The starting design was a 72-residue minibinder modelled against a fibronectin type-III domain-containing protein from Hydatigena taeniaeformis.

Target sequence: MAKADDFESYFSITPLNGGQIEVYWKPEHLTGHNVKEVKVVAVPQSRQGSIKIVFEEVSSGTIILQQLLPDTPYKVSVKGLRDDEEVFSFEQQVQTLPSIFMHDFGNNSAVAA

Starting binder sequence: QKKKKKKTEEEIEEEIIFYLRTKDVADLVEELIKEQGFEITKIGNEYYITFEQLKEYLRRKGLFKKILKKLQ

Predicted structure:
């Protein structure tokens, strides 16, 4: 299932539009390592914007960060926890889409399935 | 007889913000959320924390001088 030291590969961190980033994982990849909770912190790499933090049970499979600044790099830290003990931690920089995509979360920036 | 450059409060605070941007602040933010005396905005399951709040937290903990030494 999971490879040693390769937890980052179980996550997909994708800018959805100018104000949102999705952190996605398959719960089955994490429960095999007894991970119970996922914590995500997004820190804007600009002088403006708020730091976002969200906690979710591993079973949820997703965290959507909201009200982010457009066209802005965010440092996204992902941590997996087991009974308050950190199992893994990694960090990616993800840039939100330009402001032209801010109102278009299902139209201009998305491809219909 | 070393020449010392006097730092303004603004320069000090900018250095603290630089520190916060270069560190993994996830644990720090989690500590702030649990700390009494901070008004933290929460909408749904999302906490909204500003760098000013993190800076103020560090100030209240008396950590500015320690951090500034690390940056030198």
């Amino acid at each position: 299932m999971a490879k040693a030291d390769d937890f980052e590969s179980y996550f997909s961190i994708t800018p959805l539009n100018g104000g949102q980033i999705e952190v996605y994982w398959k719960p089955e990849h994490l429960t095999g390592h007894n991970v119970k909770e996922v914590k995500v912190v997004a820190v804007p790499q600009s002088r403006q914007g708020s730091i976002k933090i969200v906690f979710e049970e591993v079973s949820s499979g997703t965290i959507i960060l909201q009200q982010l600044l457009p066209d802005t790099p965010y440092k996204v830290s992902v941590k997996g926890l087991r009974d308050d003990e950190e199992v893994f931690s990694f960090e990616q920089q993800v840039q939100t889409l330009p402001s032209i995509f801010m109102h278009d979360f299902g139209n201009n920036s998305a491809v219909a399935a | 007889q070393k020449k010392k450059k006097k730092k303004t409060e603004e320069e000090i605070e900018e250095e603290i913000i630089f520190y916060l941007r270069t560190k993994d602040v996830a644990d720090l933010v989690e500590e702030l959320i649990k700390e009494q005396g901070f008004e933290i905005t929460k909408i749904g399951n999302e906490y909204y924390i500003t760098f000013e709040q993190l800076k103020e937290y560090l100030r209240r903990k008396g950590l500015f001088k320690k951090i500034l030494k690390k940056l030198q």

All structures and outcomes described here were computed, and none was measured.

The binder's first strand lay along a target strand, with Tyr47 and Val49's predecessor, Ile49, pairing backbone to backbone with target Ile53 and Ile51. Its second helix covered the adjoining sheet, placing nonpolar side chains on target Val41 and Ile53 and acidic ones against target Lys39 and Lys79. Phe51 and Leu54, in the binder's third helix, leaned on target Ile51, while binder Arg21 reached toward a target loop.

Each variant was compared with the parent sequence, the best design up to that point. Residues belong to the binder unless identified as the target's.

## Variant 1: position 46

Leucine was put in place of Glu46, a strand residue that lay against target Val54 and Gln66 and hydrogen-bonded to the latter's backbone. So altered, the binder was predicted to bind less readily. No reliable pose emerged, but leucine cannot make a side-chain hydrogen bond, which may explain the loss.

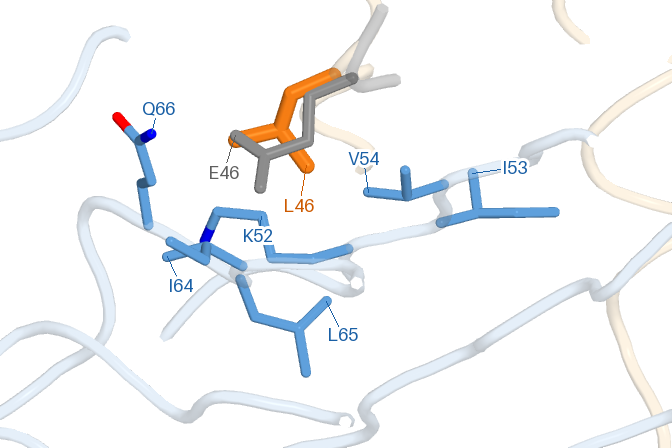
Leucine (orange) in place of Glu46 (gray), with target residues in blue, including Lys52, Val54 and Gln66. Each close-up shows one of several predicted models, with close polar atoms joined by dashes; the discussion ignores those that don't recur across predictions.

## Variant 2: position 47

Phenylalanine was put in place of Tyr47, whose ring rested on target Ile53 and Phe55. Carrying this substitution, the design was expected to be a weaker binder than the parent sequence. Its placement became uncertain. Only a hydroxyl group had been removed, and the starting contacts did not explain why it mattered.

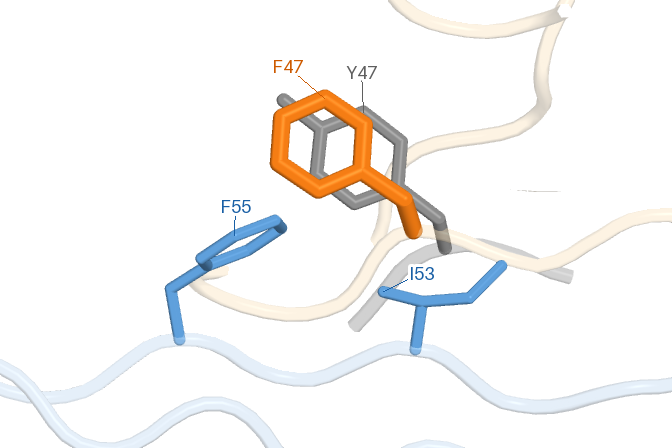
Phenylalanine in place of Tyr47, beside target Ile53 and Phe55.

## Variant 3: positions 25 and 51

This variant had proline in place of Val25, which grazed target Val43, and leucine in place of Phe51, which covered target Val43, Pro44 and Ile51. Its computed affinity seemed lower than the parent's, and no dependable complex was obtained. Proline may have disturbed the second helix, or leucine may have covered too little of the nonpolar patch.

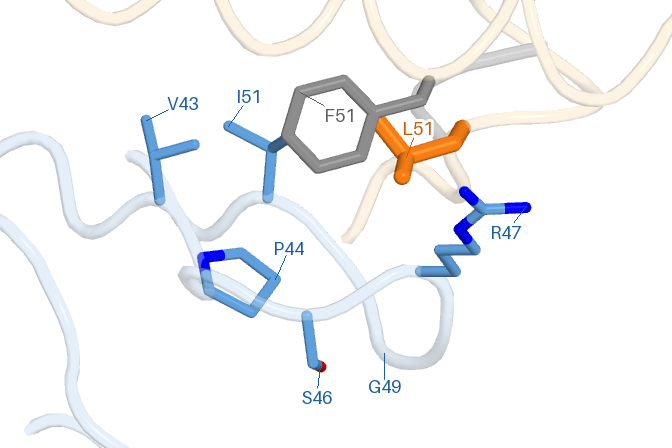
Leucine in place of Phe51, near target Val43, Pro44 and Ile51.

## Variant 4: positions 29 and 49

Alanine was put in place of Val29, which touched target Ile53 from the second helix, and valine in place of Ile49, the backbone partner of target Ile51. Predicted binding was better than that of the parent sequence, and both substitutions were carried forward.

Ala29 now touched target Ile51, and Val49 kept the strand pairing. Val25 settled on target Val43, while Glu30 gained contact with target Val41 and a salt bridge to target Lys79. Some contacts lapsed, including the bridge from Asp27 to target Lys39. Together, the smaller side chains may have let the helix sit more snugly.

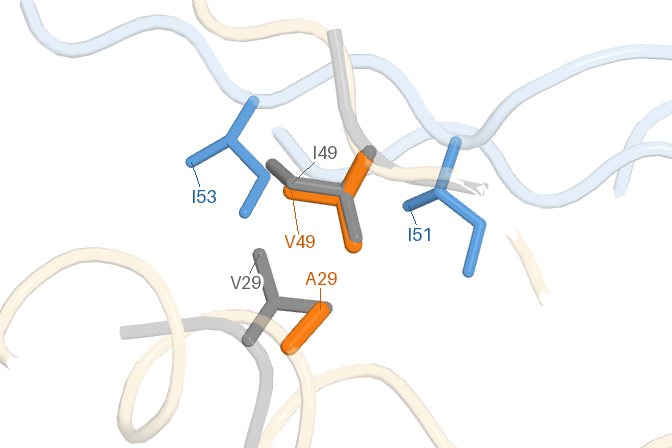
Valine in place of Ile49 and alanine in place of Val29, beside target Ile51 and Ile53.

## Variant 5: position 54

Asparagine was put in place of Leu54, which met target Ile51 from the third helix. The predicted consequence was greatly weakened binding, with no well-defined pose. A polar amide probably suited this nonpolar site poorly, since burying it costs hydrogen bonds to water.

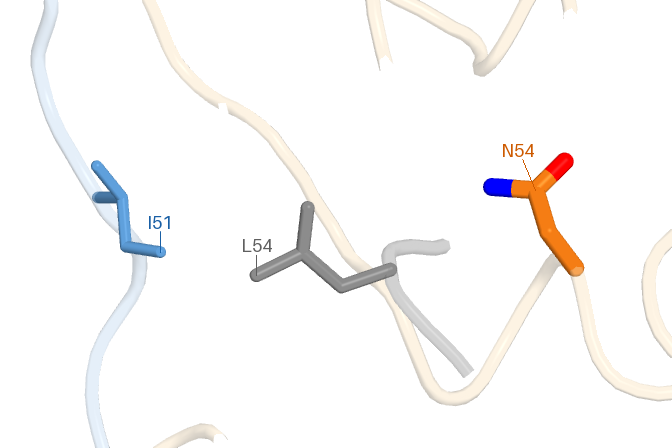
Asparagine in place of Leu54 near target Ile51, with the variant laid onto the earlier design's pose.

## Variant 6: position 48

Glutamate was put in place of Tyr48, a strand residue that contacted target Lys52 and hydrogen-bonded to target Gln67. Relative to the parent sequence, this variant was predicted to bind better, and it became the new parent.

Glu48 lay against target Ser50 and Lys52, hydrogen-bonding to the serine, and nearby Glu46 gained a salt bridge to the lysine. A more acidic strand face probably complemented that positive charge.

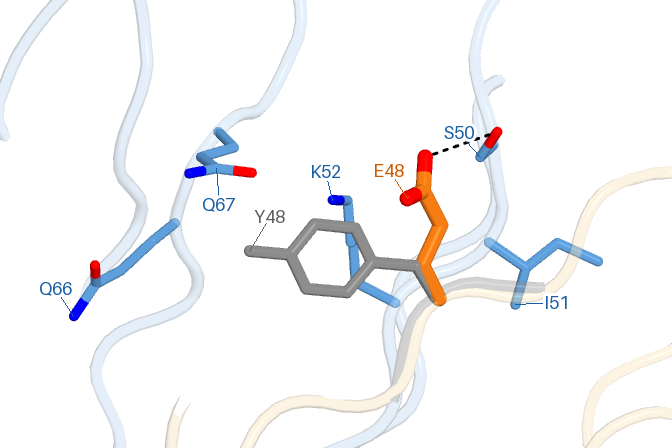
Glutamate in place of Tyr48, near target Ser50, Lys52 and Gln67.

## Variant 7: positions 24, 27 and 47

The second helix received phenylalanine in place of Asp24, which lay near the like-charged target Glu91, and glutamate in place of Asp27, by now bridged to target Lys79. Phenylalanine also stood in place of Tyr47, over target Ile53 and Phe55. With these changes, the modelled binder bound less readily.

Phe24 found no lasting partner and Glu27 only brushed the lysine, while Phe47 kept the tyrosine's contacts. The lost salt bridge may have contributed, as may Phe47, which had already fared worse alone.

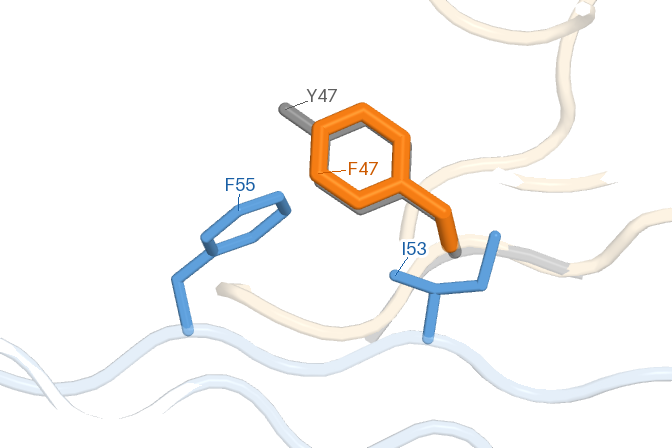
Phenylalanine in place of Tyr47, with target Ile53 and Phe55.

## Variant 8: positions 29 and 54

Glycine was put in place of Ala29 and phenylalanine in place of Leu54; both old residues touched target Ile51. Carrying the pair, the design was predicted to be a much weaker binder than its parent.

Phe54 kept that contact, but Gly29 merely grazed target Ile53, and Ala26 and Glu30 both left target Val41. Glycine may have loosened the helix, or the larger ring may have displaced it.

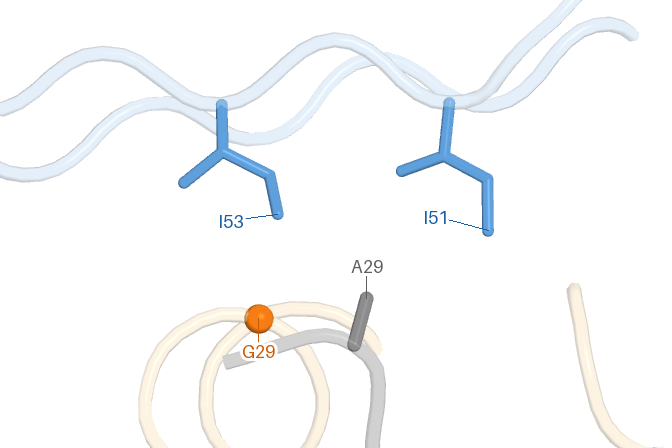
Glycine in place of Ala29, near target Ile51 and Ile53.

## Variant 9: positions 43 and 48

This variant had histidine in place of Ile43, a loop residue skimming target Gln67, and arginine in place of Glu48, which contacted target Ser50 and Lys52. Its predicted affinity appeared far lower than the parent's.

His43 made no stable contact. Arg48 hydrogen-bonded to target Gln67 but brought positive charge beside target Lys52, and the second helix lost contacts with target Val41, Ile53 and Lys79. Charge repulsion was a plausible contributor.

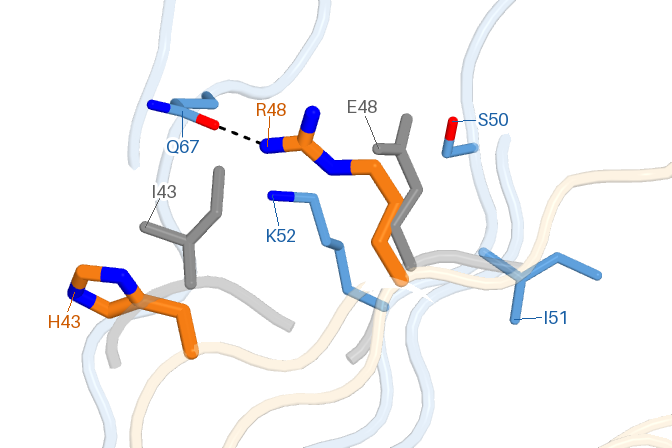
Arginine in place of Glu48 and histidine in place of Ile43, with target Ser50, Lys52 and Gln67.

## Variant 10: position 28

Tyrosine was put in place of Leu28, a second-helix residue with no persistent target contact. Computed binding was worse than that of the parent sequence. Tyr28 did not engage the target either, so the contacts offered no explanation.

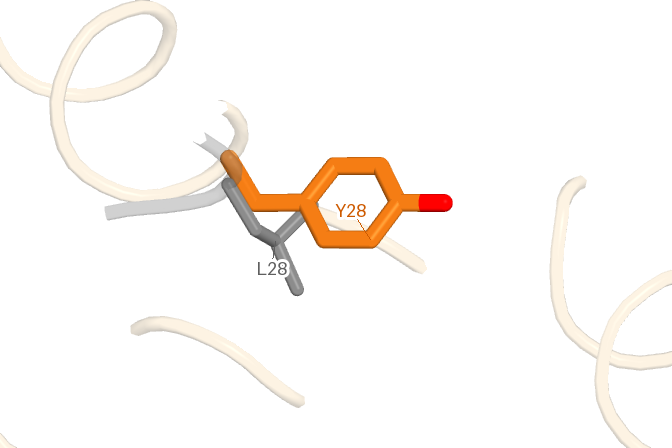
Tyrosine in place of Leu28, with no target residue near enough to draw.

## Variant 11: positions 45 and 51

Aspartate was put in place of Asn45, which hydrogen-bonded from a loop to target Glu56, and tryptophan in place of Phe51, on target Val43, Pro44 and Ile51. The result was sharply weakened binding in the prediction.

Trp51 retained those partners, but Asp45 lost the hydrogen bond, Glu30 left target Val41, and the Tyr47 side chain left target Ile53. An acid facing a glutamate, an oversized ring, or both could have been responsible.

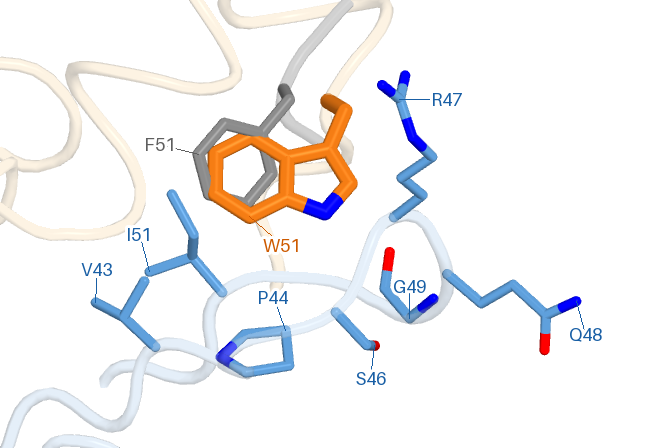
Tryptophan in place of Phe51, near target Val43, Pro44 and Ile51.

## Variant 12: position 29

Tyrosine was put in place of Ala29, which sat on target Ile51. Relative to the parent sequence, the variant was expected to bind worse.

Tyr29 reached target Val41, Ile51 and Ile53, and Arg21 gained contacts too, but Val25 came away from target Val43 and Glu30 from target Val41. The ring probably made its contacts at the expense of the helix's overall fit.

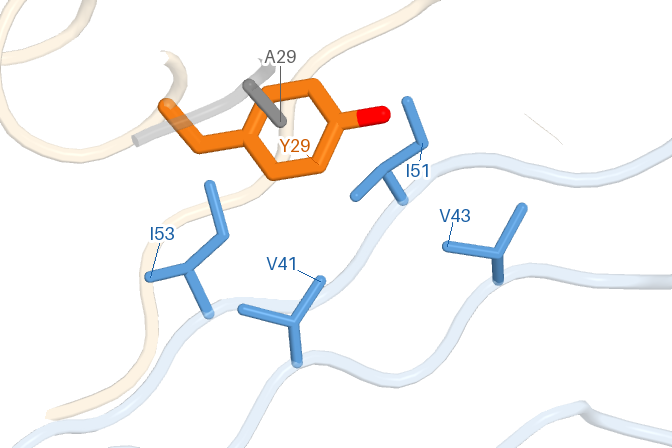
Tyrosine in place of Ala29, among target Val41, Val43, Ile51 and Ile53.

## Variant 13: positions 29, 46 and 48

This variant had phenylalanine in place of Ala29, aspartate in place of Glu46 and tyrosine in place of Glu48. The alanine had touched target Ile51, Glu46 had bonded to target Lys52 and Gln66, and Glu48 to target Ser50. Thus modified, the binder was predicted to bind far less readily.

It could not be placed reliably. Crowding under the helix, aspartate's shorter reach and the loss of Glu48 may each have contributed.

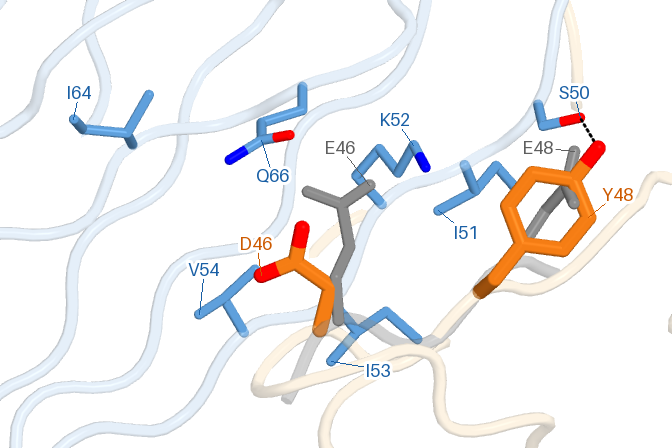
Aspartate in place of Glu46 and tyrosine in place of Glu48, near target Ser50, Lys52, Val54 and Gln66.

## Variant 14: positions 21, 26 and 46

Tyrosine was put in place of Arg21, which bonded to the backbone of target Ser46 and Arg47. With it came histidine in place of Ala26, on target Val41, and tryptophan in place of Glu46, the salt-bridge partner of target Lys52. Carrying all three, the design was computed to be a far weaker binder than its parent.

No trustworthy pose resulted. Added bulk and lost polar bonds were likely causes, though their effects could not be separated.

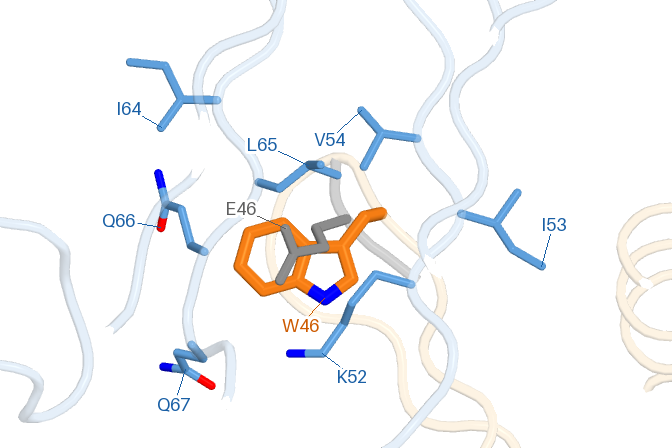
Tryptophan in place of Glu46, near target Lys52, Val54 and Gln66.

## Variant 15: positions 8, 24 and 49

Serine stood in place of Thr8, a loop residue without a regular target partner; methionine in place of Asp24, near target Glu91; and isoleucine in place of Val49, paired with target Ile51. Modelled affinity seemed lower than that of the parent sequence.

Neither Ser8 nor Met24 engaged the target, while Ile49 kept the pairing and added contact with target Ile53. These contacts did not account for the decline.

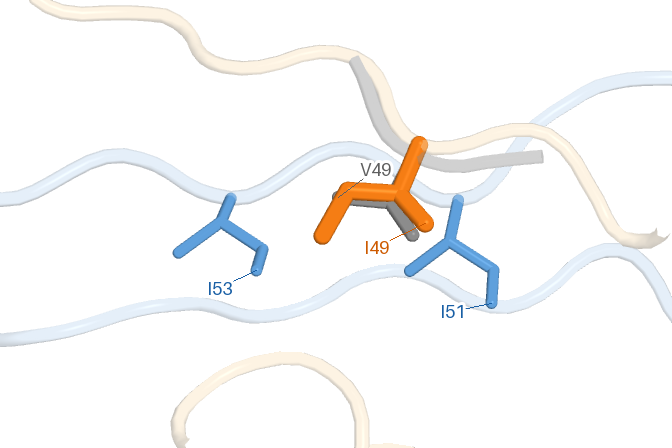
Isoleucine in place of Val49, beside target Ile51 and Ile53.

## Variant 16: positions 21, 48 and 50

This variant had glutamate in place of Arg21, which held target Ser46 and Arg47; glycine in place of Glu48, on target Ser50 and Lys52; and tyrosine in place of Thr50, a loop residue brushing target Ser50. Predicted binding was much worse than the parent's.

The pose was unresolved. Glycine removed the side chain that had bonded to the target and may have destabilized the strand, but the other substitutions could also have mattered.

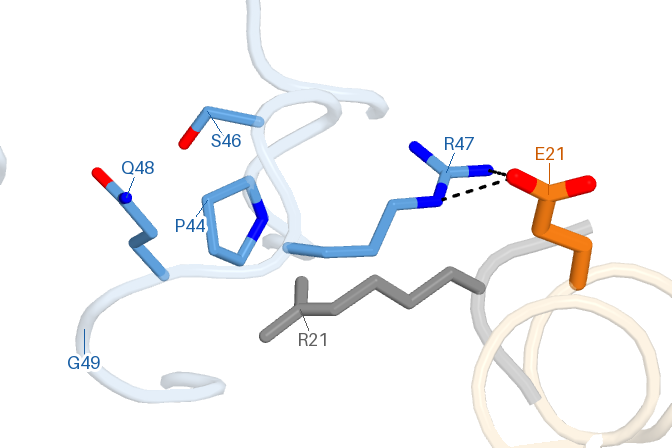
Glutamate in place of Arg21, near target Pro44, Ser46 and Arg47.

## Variant 17: positions 26 and 47

Histidine was put in place of Ala26, on target Val41, and phenylalanine in place of Tyr47, on target Ile53 and Phe55. The computed consequence was weakened binding.

His26 still touched the valine. Phe47 kept its backbone pairing, but its ring left target Ile53. The result was consistent with a preference for tyrosine, although the bulkier histidine may have played a part.

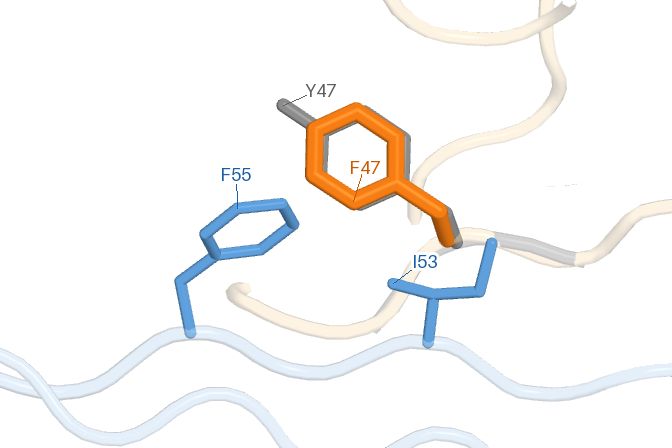
Phenylalanine in place of Tyr47, next to target Ile53 and Phe55.

## Variant 18: positions 43 and 47

Phenylalanine was put in place of Ile43, which scarcely reached target Gln67, and isoleucine in place of Tyr47, on target Ile53 and Phe55. Relative to the parent sequence, this variant was predicted to bind far worse.

Phe43 spread over target Glu37, Phe55, Glu56 and Glu57, and Gly44 gained backbone hydrogen bonds. However, Ile47 kept only its backbone pairing, and Glu30 lost target Val41 and Lys79. The new loop contacts apparently could not replace the central ones.

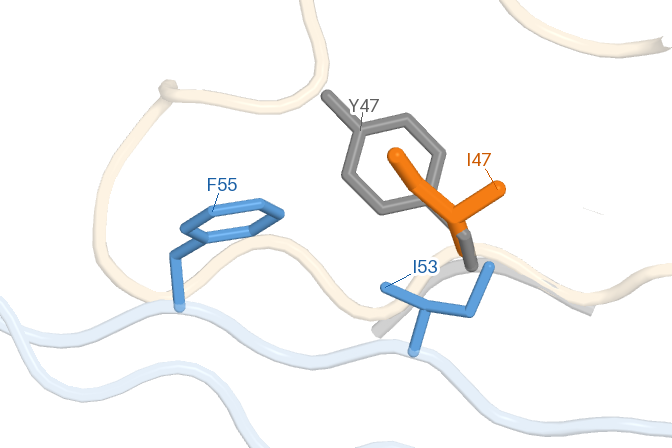
Isoleucine in place of Tyr47, beside target Ile53 and Phe55.

## Variant 19: positions 20, 21 and 22

Where a loop entered the second helix, methionine was put in place of Leu20, serine in place of Arg21 and serine in place of Thr22. Only the arginine had made steady contacts, with target Ser46 and Arg47. So changed, the binder was predicted to bind far more readily, and all three substitutions were kept.

Ser21 hardly touched target Arg47, but that arginine now hydrogen-bonded to Ser22 and the backbones of Ile17 and Met20, and lay against Phe18. Ser22 also met target Val43 and Lys75, and the Lys23 backbone bonded to target Glu91. Together, the substitutions probably opened a cradle for the target's arginine.

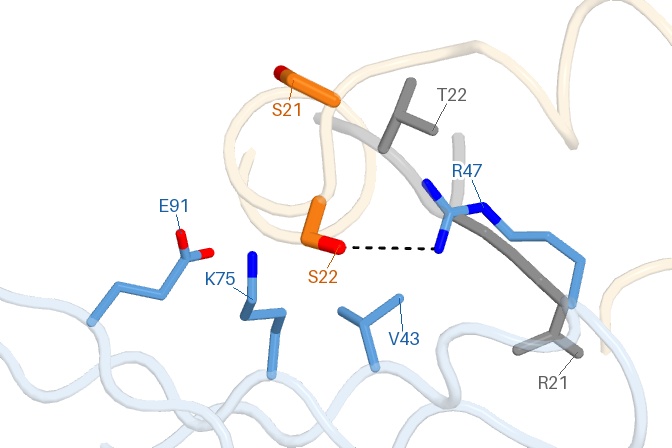
Serines in place of Arg21 and Thr22 near target Val43, Arg47, Lys75 and Glu91, with the old binder laid onto the new pose.

## What the target wants from a binder

The best design combined variants 4, 6 and 19. Its interface was confidently modelled, and its predicted binding was far better than that of the starting design.

Final binder sequence: QKKKKKKTEEEIEEEIIFYMSSKDVADLAEELIKEQGFEITKIGNEYEVTFEQLKEYLRRKGLFKKILKKLQ

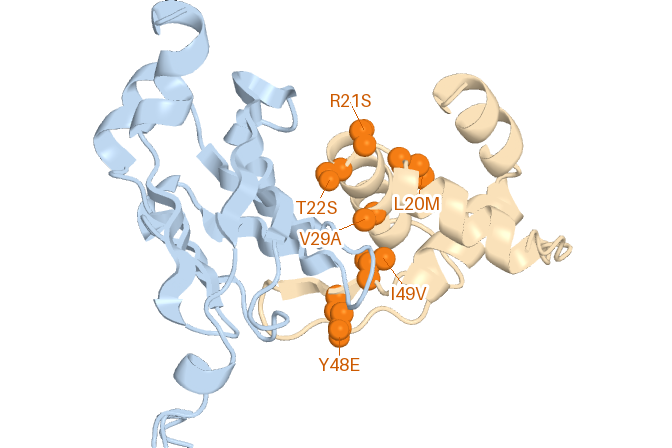
The whole final complex, with the target pale blue, the binder pale orange and side chains that differ from the start as orange spheres.

The predictions favored a strand paired with target Ile51 and Ile53, with tyrosine at position 47 covering target Ile53 and Phe55. Glutamates at 46 and 48 suited the surroundings of target Lys52, and Asn45 offered target Glu56 a hydrogen bond.

Over the sheet, they favored compact nonpolar residues (Val25, Ala26, Ala29 and Val49), with Ile33 on target Ile53 and Phe55, and with Asp27 and Glu30 meeting the target's lysines. The third helix did best with Phe51 and Leu54, although the leucine was not among the final contacts. Near target Arg47, Met20, Ser21 and Ser22 were favored as a group.

The predictions argued against tyrosine at 28 or 29, leucine at 46, phenylalanine at 47 and asparagine at 54. Combined substitutions suggested, less directly, avoiding positive charge beside target Lys52, an acid beside target Glu56, a change of size at 51, and glycine or proline in the contacting helix and strand. Extra contacts were not favored when they came at the cost of the second helix's fit on the sheet.